# Reshaping a nanobody interface on a response regulator

The surface this nanobody covers is an exposed β-strand with a helix on either side. The strand offers backbone hydrogen bonds and tyrosine rings, one helix mixes charged and nonpolar side chains, and the other presents acidic ones. It belongs to a response regulator from Caulobacteraceae, possibly a single domain of the protein. All structures and binding changes described here are computational predictions, not observations.

Target sequence: MDLCIDPQDYRPEMLQPATEGSLLQVLLVEDDDADAYLISEVLMRDPRVGVIRRARDGVEALEMIDEGRAPPHLAIIDLHMPRKNGFSLLLELSVRPISGCALAVLTSSVADADAIRSKLRGANYYLTKPVAMASLAVALSDLITDVIS

Starting nanobody: QVQLQESGGGLVQAGGSLRLSCAASGRTSSTSSMGWFRKAPGKEREFVAAIRWSSGRTYYADSVKGRFAFSRDNAKNTVYLQMNSLKPEDTAVYYCVAGRNFWTGIFSEKLFDYWGQGTQVTVSS

The two are predicted to dock like this:
Amino acid sequence: MDLCIDPQDYRPEMLQPATEGSLLQVLLVEDDDADAYLISEVLMRDPRVGVIRRARDGVEALEMIDEGRAPPHLAIIDLHMPRKNGFSLLLELSVRPISGCALAVLTSSVADADAIRSKLRGANYYLTKPVAMASLAVALSDLITDVIS
Amino acid sequence: QVQLQESGGGLVQAGGSLRLSCAASGRTSSTSSMGWFRKAPGKEREFVAAIRWSSGRTYYADSVKGRFAFSRDNAKNTVYLQMNSLKPEDTAVYYCVAGRNFWTGIFSEKLFDYWGQGTQVTVSS
């Protein structure tokens, strides 16, 4: 099972799940252009990140995963998106061959119920979007550290 | 199956200190976080502190920030809660908790899979 989202940056047949020493392939599922820009900028400055691809909603994310040769190592998913929201995306991912892909929710919601629902649908991480850029950088750095552990 | 055993509870006068310990057995790499909740008489369980295992980053409820310090000993699979400047309001049963395969910055009791039996902390005036 190989669902690679950005094949021009990788040799798909040699792509392995994330481990120490390999560069991460990240799928960012985010409909807000400003948030996607900021999150991408922070991720690109992390030397452990190799490739970032963006899907604008859950439908596009599933298309990218279904068309790829290997899953991303990390999917960062917003809950509130048009057409197919983050909860629906998590459910759809639960029945796909995405082993080796960590699922992280990054959202403005601080509700316990949203975190519980995300966990039940297979999310590995639930992070709230911080107000400051420095806080975003810390949160994403901690996430990457945990994913590659 | 993770099993958690608390110790270090007891009776202390206001302003005093106690150190709680929680020994974990059966902990695996899938154990992503450990923490403490407390239950005071007549109140719901509330979050006290947690540690994200991979980074060692700690989190505290506002009511205990600056007074409690969470730490770990990876070699002994043990976490500690150093409780300083104790107040009567800190009187509660303290539960060690652990989460598996899920990490969050939202510390609801429903997100922790394993619970210890609890240890009583009583702070007298």
């Amino acid at each position: 099972m190989d669902l690679c989202i950005d094949p021009q940056d990788y040799r798909p047949e040699m792509l392995q799940p994330a481990t120490e020493g390999s560069l991460l392939q990240v799928l960012l599922v985010e409909d807000d252009d400003a948030d996607a820009y900021l999150i991408s900028e922070v991720l690109m400055r992390d030397p452990r990140v190799g490739v970032i691809r963006r899907a604008r909603d859950g439908v596009e994310a599933l298309e990218m995963i279904d068309e790829g040769r290997a899953p991303p190592h990390l999917a960062i998913i917003d809950l509130h998106m048009p057409r197919k929201n983050g909860f629906s995306l998590l459910l759809e991912l639960s029945v796909r061959p995405i082993s080796g892909c960590a699922l992280a929710v990054l959202t403005s919601s601080v509700a316990d119920a949203d975190a519980i629902r995300s966990k039940l649908r297979g999310a590995n991480y639930y992070l709230t979007k911080p107000v400051a850029m420095a806080s975003l950088a810390v949160a994403l750095s901690d996430l990457i550290t945990d994913v590659i552990s | 199956q993770v099993q958690l055993q608390e110790s270090g509870g007891g009776l202390v006068q206001a302003g005093g200190s106690l150190r709680l310990s929680c020994a974990a057995s059966g902990r695996t790499s899938s154990t992503s976080s450990m923490g403490w909740f407390r239950k005071a008489p007549g109140k719901e369980r509330e979050f006290v502190a947690a540690i994200r295992w991979s980074s060692g980053r700690t989190y505290y409820a506002d009511s205990v920030k600056g007074r409690f310090a969470f730490s770990r000993d990876n070699a002994k699979n043990t976490v500690y809660l150093q409780m300083n400047s104790l107040k009567p309001e800190d009187t509660a049963v303290y539960y060690c908790v652990a989460g598996r395969n899920f990490w969050t910055g939202i510390f609801s009791e429903k997100l922790f899979d394993y619970w210890g039996q609890g240890t009583q902390v009583t702070v007298s005036s």

Residues are numbered sequentially along each chain, not by an antibody scheme. At the start, the binder's CDR3 loop runs along target Asn124 to Tyr126 and reaches the helix carrying Asp112, Ile116 and Lys119. Its CDR2 loop faces target Asp142 and Asp146. Each candidate is made from, and compared with, the best design so far, called the baseline.

## Lys110Val and Asp113Gln

With Lys110Val and Asp113Gln in CDR3, predicted binding falls far below the baseline. Binder Lys110 originally rests against target Ile116, and binder Asp113 forms a salt bridge with target Lys119. Valine is shorter than lysine and glutamine is uncharged, so either change might loosen the hold on this helix. The candidate yields no reliable bound structure, however, leaving the cause open. Neither change is kept.

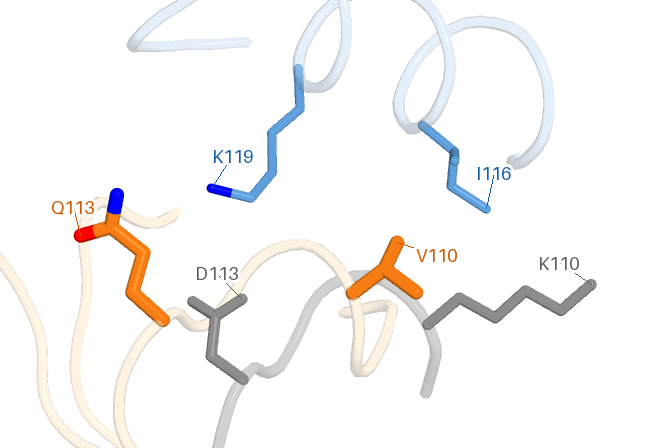
Lys110Val and Asp113Gln beside target Ile116 and Lys119, with old side chains in gray, new ones in orange and target residues in blue. Each close-up shows one of several predicted models, with close polar atoms joined by dashes; the text counts only contacts that most of the models share.

## Ser55Thr and Ser108Glu

Relative to the baseline, Ser55Thr and Ser108Glu lower predicted affinity. In CDR2, threonine turns a glancing contact with target Asp142 into packing. In CDR3, glutamate lies against target Asp112 as serine did, but brings two negative charges together. Binder Ile106 also loses contact with target Thr128. Repulsion is a plausible cause, although the changes are not separated, and both are dropped.

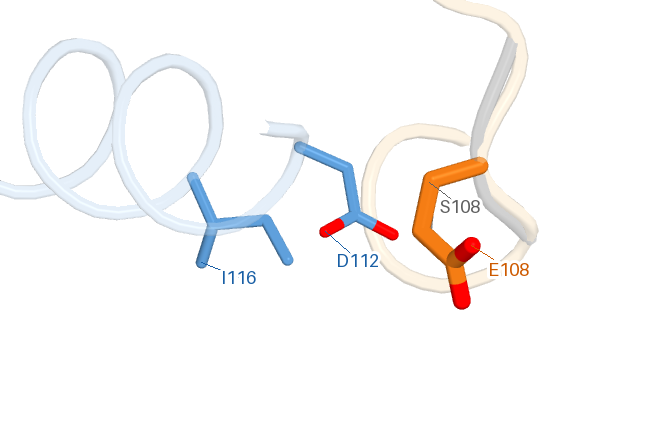
Ser108Glu beside target Asp112 and Ile116.

## Gly105Glu and Ile106Ser

The CDR3 pair Gly105Glu and Ile106Ser seems to help predicted binding greatly. Glycine's backbone hydrogen bond to target Tyr126 gives way to a marginal contact. Isoleucine had packed against target Val110, Asp112, Tyr126 and Thr128, whereas serine only brushes Asp112.

These local losses do not explain the gain, but the whole binder also shifts. Its Arg52 gains a salt bridge to target Asp142, and its Asn101 a backbone hydrogen bond to target Asn124. Meanwhile binder Trp103 leaves target Leu127, and binder Leu111 loses its backbone hydrogen bond to target Lys119. The new placement may be what helps. This candidate becomes the baseline.

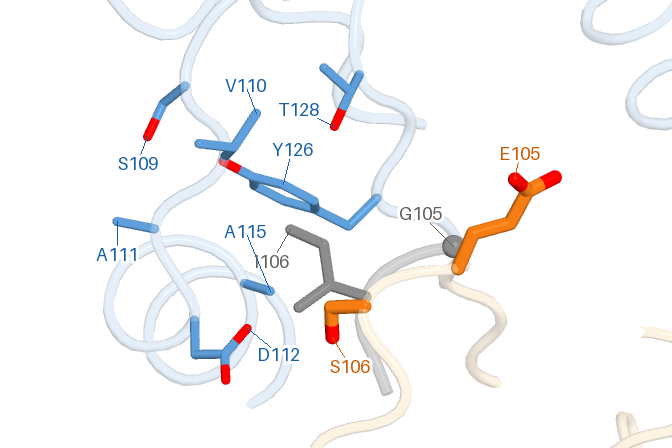
Ile106Ser and Gly105Glu with nearby target residues, including Val110, Asp112, Tyr126 and Thr128.

## Gly99Asn

With Gly99Asn in CDR3, predicted binding rises above the baseline. Glycine makes no lasting target contact, and asparagine only grazes target Lys119. The binder shifts again, and its Ser106 and Ser108 gain hydrogen bonds to target Asp112. Packing is lost between binder Phe102 and target Ala123, and between binder Leu111 and target Lys119. Replacing a flexible glycine may work indirectly, by settling the loop. The change is carried forward.

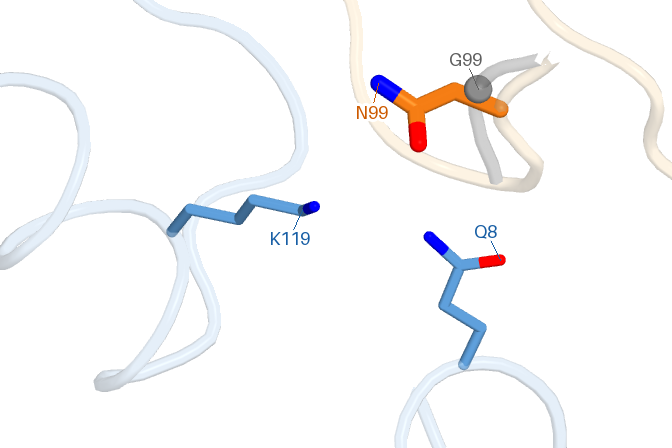
Gly99Asn near target Gln8 and Lys119, with the old binder laid onto the new pose.

## Arg100Gln and Leu111Asn

Against the updated baseline, Arg100Gln and Leu111Asn lower modelled affinity. Glutamine gives up the salt bridge from binder Arg100 to target Asp9. Asparagine keeps the backbone hydrogen bond to target Lys119, which is present again in the baseline, but loses leucine's packing against target Ala115 and Ile116. A polar amide is probably a poor match for that nonpolar patch, though either CDR3 change could contribute. Both are discarded.

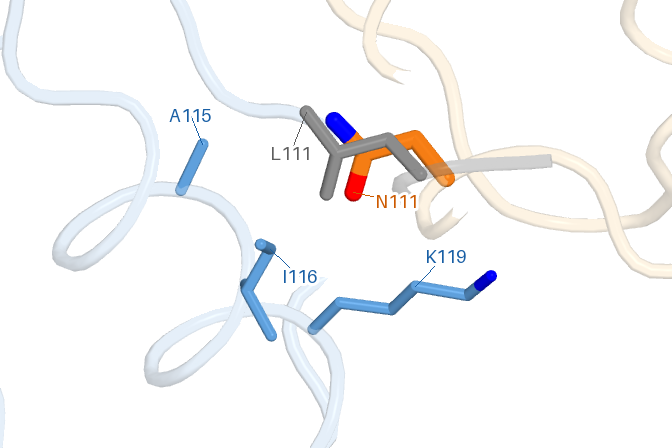
Leu111Asn beside target Ala115, Ile116 and Lys119.

## Arg100Asn

On its own, Arg100Asn seems to matter little for predicted binding. Like glutamine, asparagine loses the salt bridge to target Asp9 and finds no steady replacement. That bridge therefore appears dispensable, which points to Leu111Asn as the likelier cause of the previous decline. The baseline keeps Arg100.

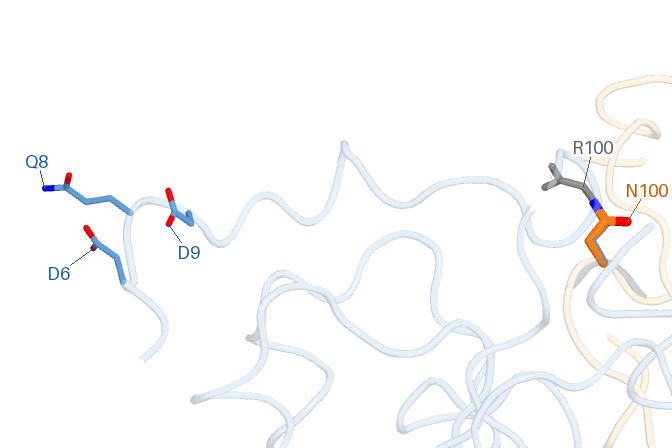
Arg100Asn near target Asp6, Gln8 and Asp9.

## Arg52Gly

With Arg52Gly in CDR2, computed binding drops far below the baseline. Arginine packs against target Asp142 and Asp146 and forms salt bridges with both, while glycine reaches neither. The binder moves, bringing its Phe102 against target Ala123 but separating its Arg100 from target Asp9 and its Thr104 side chain from target Tyr126. A long, positive side chain on this acidic helix appears to anchor the whole pose, and Arg52 stays.

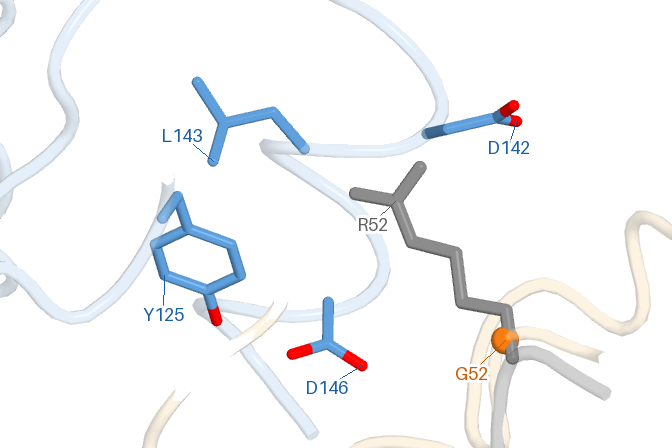
Arg52Gly near target Tyr125, Asp142, Leu143 and Asp146.

## Thr31Ile and Ser106Ile

Compared with the baseline, Thr31Ile and Ser106Ile raise predicted affinity. Position 31, in CDR1, has no steady target contact with either side chain. At binder position 106, the restored isoleucine trades serine's hydrogen bond to target Asp112 for packing against Val110, Asp112 and Tyr126. The bridge from binder Arg100 to target Asp9 disappears.

Better packing is the likelier explanation, although an indirect effect of Ile31 is possible. If so, the earlier gain from Gly105Glu and Ile106Ser may have come despite the serine. Both changes enter the baseline.

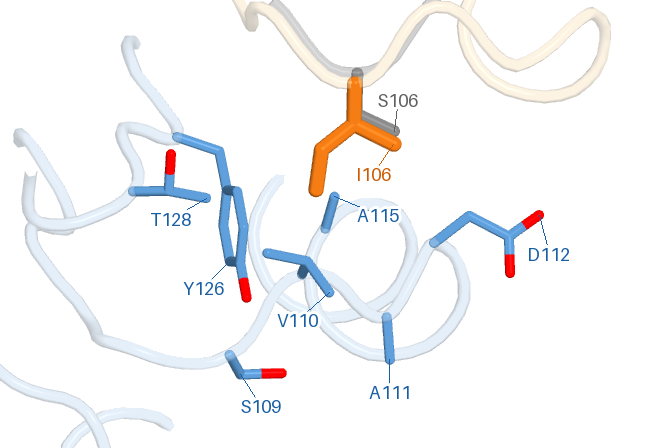
Ser106Ile with nearby target residues, including Val110, Asp112 and Tyr126.

## Ser29Asn

Ser29Asn in CDR1 appears to make little difference to modelled binding. Neither side chain touches the target consistently, so exchanging one small polar residue for another has little to act on. The baseline is unchanged.

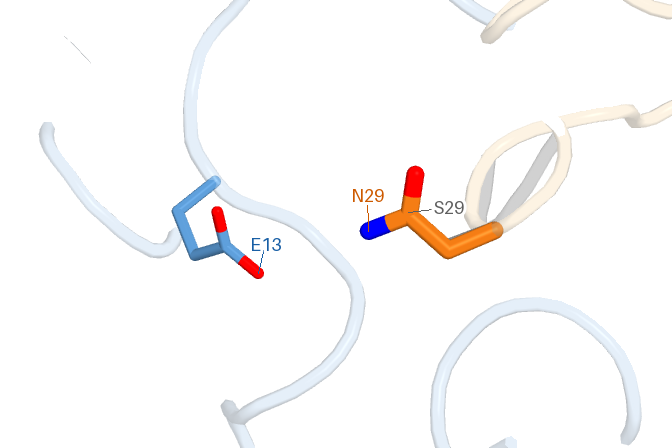
Ser29Asn with target Glu13.

## Leu111Phe

With Leu111Phe in CDR3, predicted binding is down from the baseline. Phenylalanine still packs against target Ala115 and Ile116, but the backbone hydrogen bond to target Lys119 is lost. Binder Lys110 gains a salt bridge to target Asp112, while binder Ile106 leaves target Val110 and Asp112, and binder Ser108 loses its hydrogen bond to Asp112. The larger ring seems to disturb its neighbors, suggesting that size matters here as well as hydrophobicity. Leucine is retained.

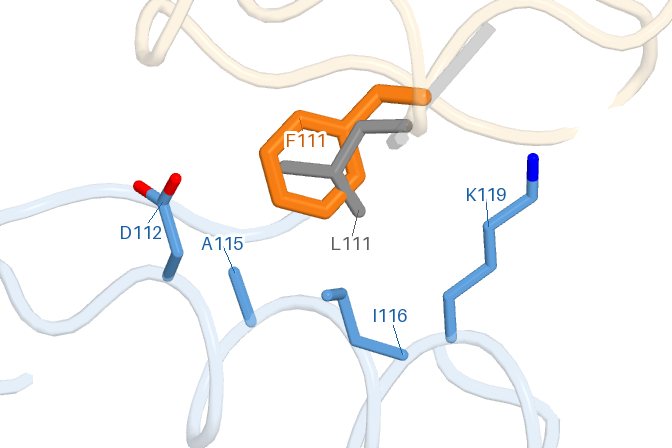
Leu111Phe beside target Asp112, Ala115, Ile116 and Lys119.

## Ser54His and Trp103Arg

Measured against the baseline prediction, Ser54His and Trp103Arg sharply lower computed affinity. In CDR2, histidine touches target Asp146 and Ser149 but lacks serine's hydrogen bond to Asp146. In CDR3, arginine preserves tryptophan's backbone hydrogen bonds to target Asn124 and Tyr126 and still contacts Tyr125. It also forms a salt bridge to Asp146, while binder Arg52 loses its own.

The new arginine may merely compete with the existing anchor while giving up a broad aromatic surface. Histidine could share the blame, and neither change is kept.

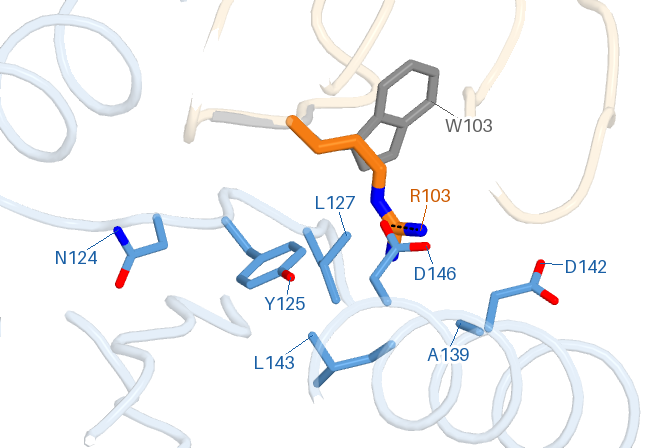
Trp103Arg with nearby target residues, including Asn124, Tyr125, Asp142 and Asp146.

## Ser54Glu and Asp113Asn

Together, Ser54Glu and Asp113Asn seem to leave predicted binding about where it was. Glutamate stays against target Asp146 but hydrogen-bonds to target Ser149 instead. Asparagine replaces the salt bridge to target Lys119 with hydrogen bonds to Lys119 and Asp6, and packs against the latter. The new polar contacts may compensate for the old, or the two changes may offset each other. The baseline stands.

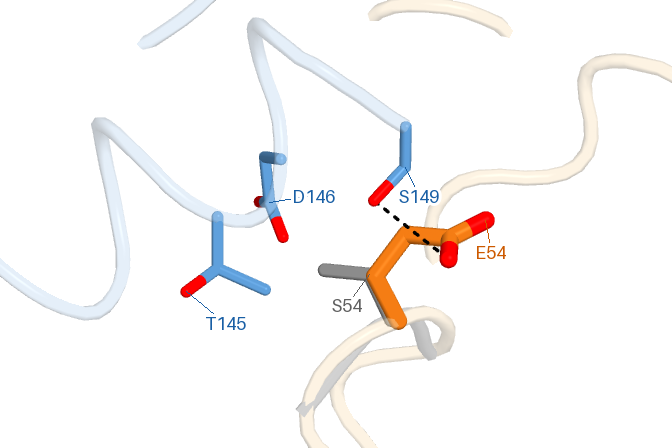
Ser54Glu near target Thr145, Asp146 and Ser149.

## Ser29Gly and Thr104Asn

With Ser29Gly and Thr104Asn, expected binding falls below the baseline. Binder position 29 remains out of steady contact. In CDR3, threonine packs against target Tyr126 and hydrogen-bonds to its backbone, whereas asparagine scarcely reaches it.

Binder Glu105 gains a backbone hydrogen bond to target Tyr126 and packing against Leu127, and binder Arg100 regains its bridge to target Asp9. Binder Arg52, however, loses its bridge to target Asp142. Losing threonine's close fit is the more plausible cause, though glycine could also loosen CDR1. Both changes are dropped.

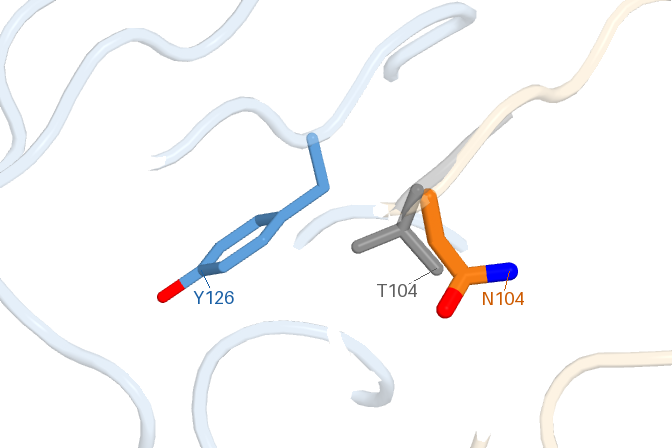
Thr104Asn beside target Tyr126.

## Phe102Glu

Relative to the baseline, Phe102Glu in CDR3 greatly lowers predicted affinity. Phenylalanine packs against target Lys119, Asn124 and Tyr126. Glutamate keeps only Lys119, with which it forms a salt bridge. The pose shifts, breaking the hydrogen bonds from binder Asn101, Thr104 and Ser108 to target Asn124, Tyr126 and Asp112, respectively. A charge pair apparently cannot replace a ring that helps seat the loop, so Phe102 stays.

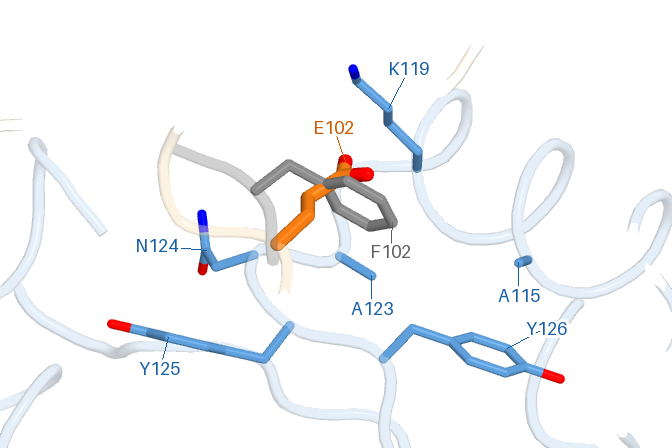
Phe102Glu with nearby target residues, including Lys119, Asn124 and Tyr126.

## Ser54Pro and Phe102Leu

The pair Ser54Pro and Phe102Leu seems to hurt predicted binding severely. Proline contacts target Asp146 and Ser149 but cannot donate serine's hydrogen bond. Leucine keeps phenylalanine's partners and adds target Ala123 and Tyr125, yet binder Asn101 loses its backbone hydrogen bond to target Asn124. The wider packing does not explain the decline. A flat ring may fit better, or proline may strain CDR2. Neither change is adopted.

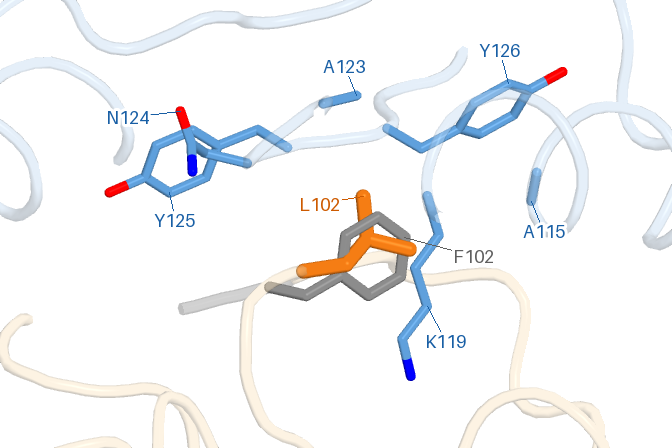
Phe102Leu with nearby target residues, including Lys119, Ala123, Asn124, Tyr125 and Tyr126.

## The resulting design

The best design is the baseline established by Thr31Ile and Ser106Ile. It differs from the start by Thr31Ile, Gly99Asn and Gly105Glu, with position 106 back to isoleucine. Its predicted binding is far better than the start's, and its interface is modelled with confidence. In this model, binder Asn99 hydrogen-bonds to target Lys119.

Final sequence: QVQLQESGGGLVQAGGSLRLSCAASGRTSSISSMGWFRKAPGKEREFVAAIRWSSGRTYYADSVKGRFAFSRDNAKNTVYLQMNSLKPEDTAVYYCVANRNFWTEIFSEKLFDYWGQGTQVTVSS

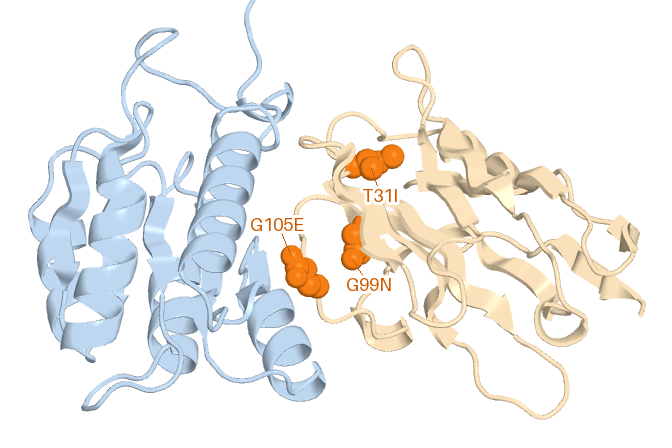
The whole final complex, with the target in pale blue, the binder in pale orange and side chains that differ from the start as orange spheres.

## What this target wants from a binder

Along the target strand, the predictions favor a CDR3 that pairs its backbone with Asn124 and Tyr126. Binder Phe102 and Trp103 supply aromatic surface there, and Thr104 a compact hydrogen-bonding side chain. Phe102 has the clearest support, since the other two are changed only in pairs. Binder Asn99 and Glu105 accompany favorable shifts in pose and may act by shaping the loop.

On the acidic helix, the predictions favor positive charge, above all binder Arg52 against target Asp142 and Asp146, with Arg57 alongside. On the other helix and its adjoining loop, they favor medium-sized aliphatic residues: binder Ile106 against target Val110, and binder Leu111 against target Ala115 and Ile116. A small, neutral hydrogen-bond donor such as binder Ser108 suits target Asp112, and binder position 113 offers a polar partner to target Lys119.

The predictions argue against removing Arg52, putting an acid at binder position 102 or 108, and making position 111 bulkier or polar. Binder positions 29 and 100 appear more tolerant. A new salt bridge is not favored when it costs the contacts that hold the loops in place.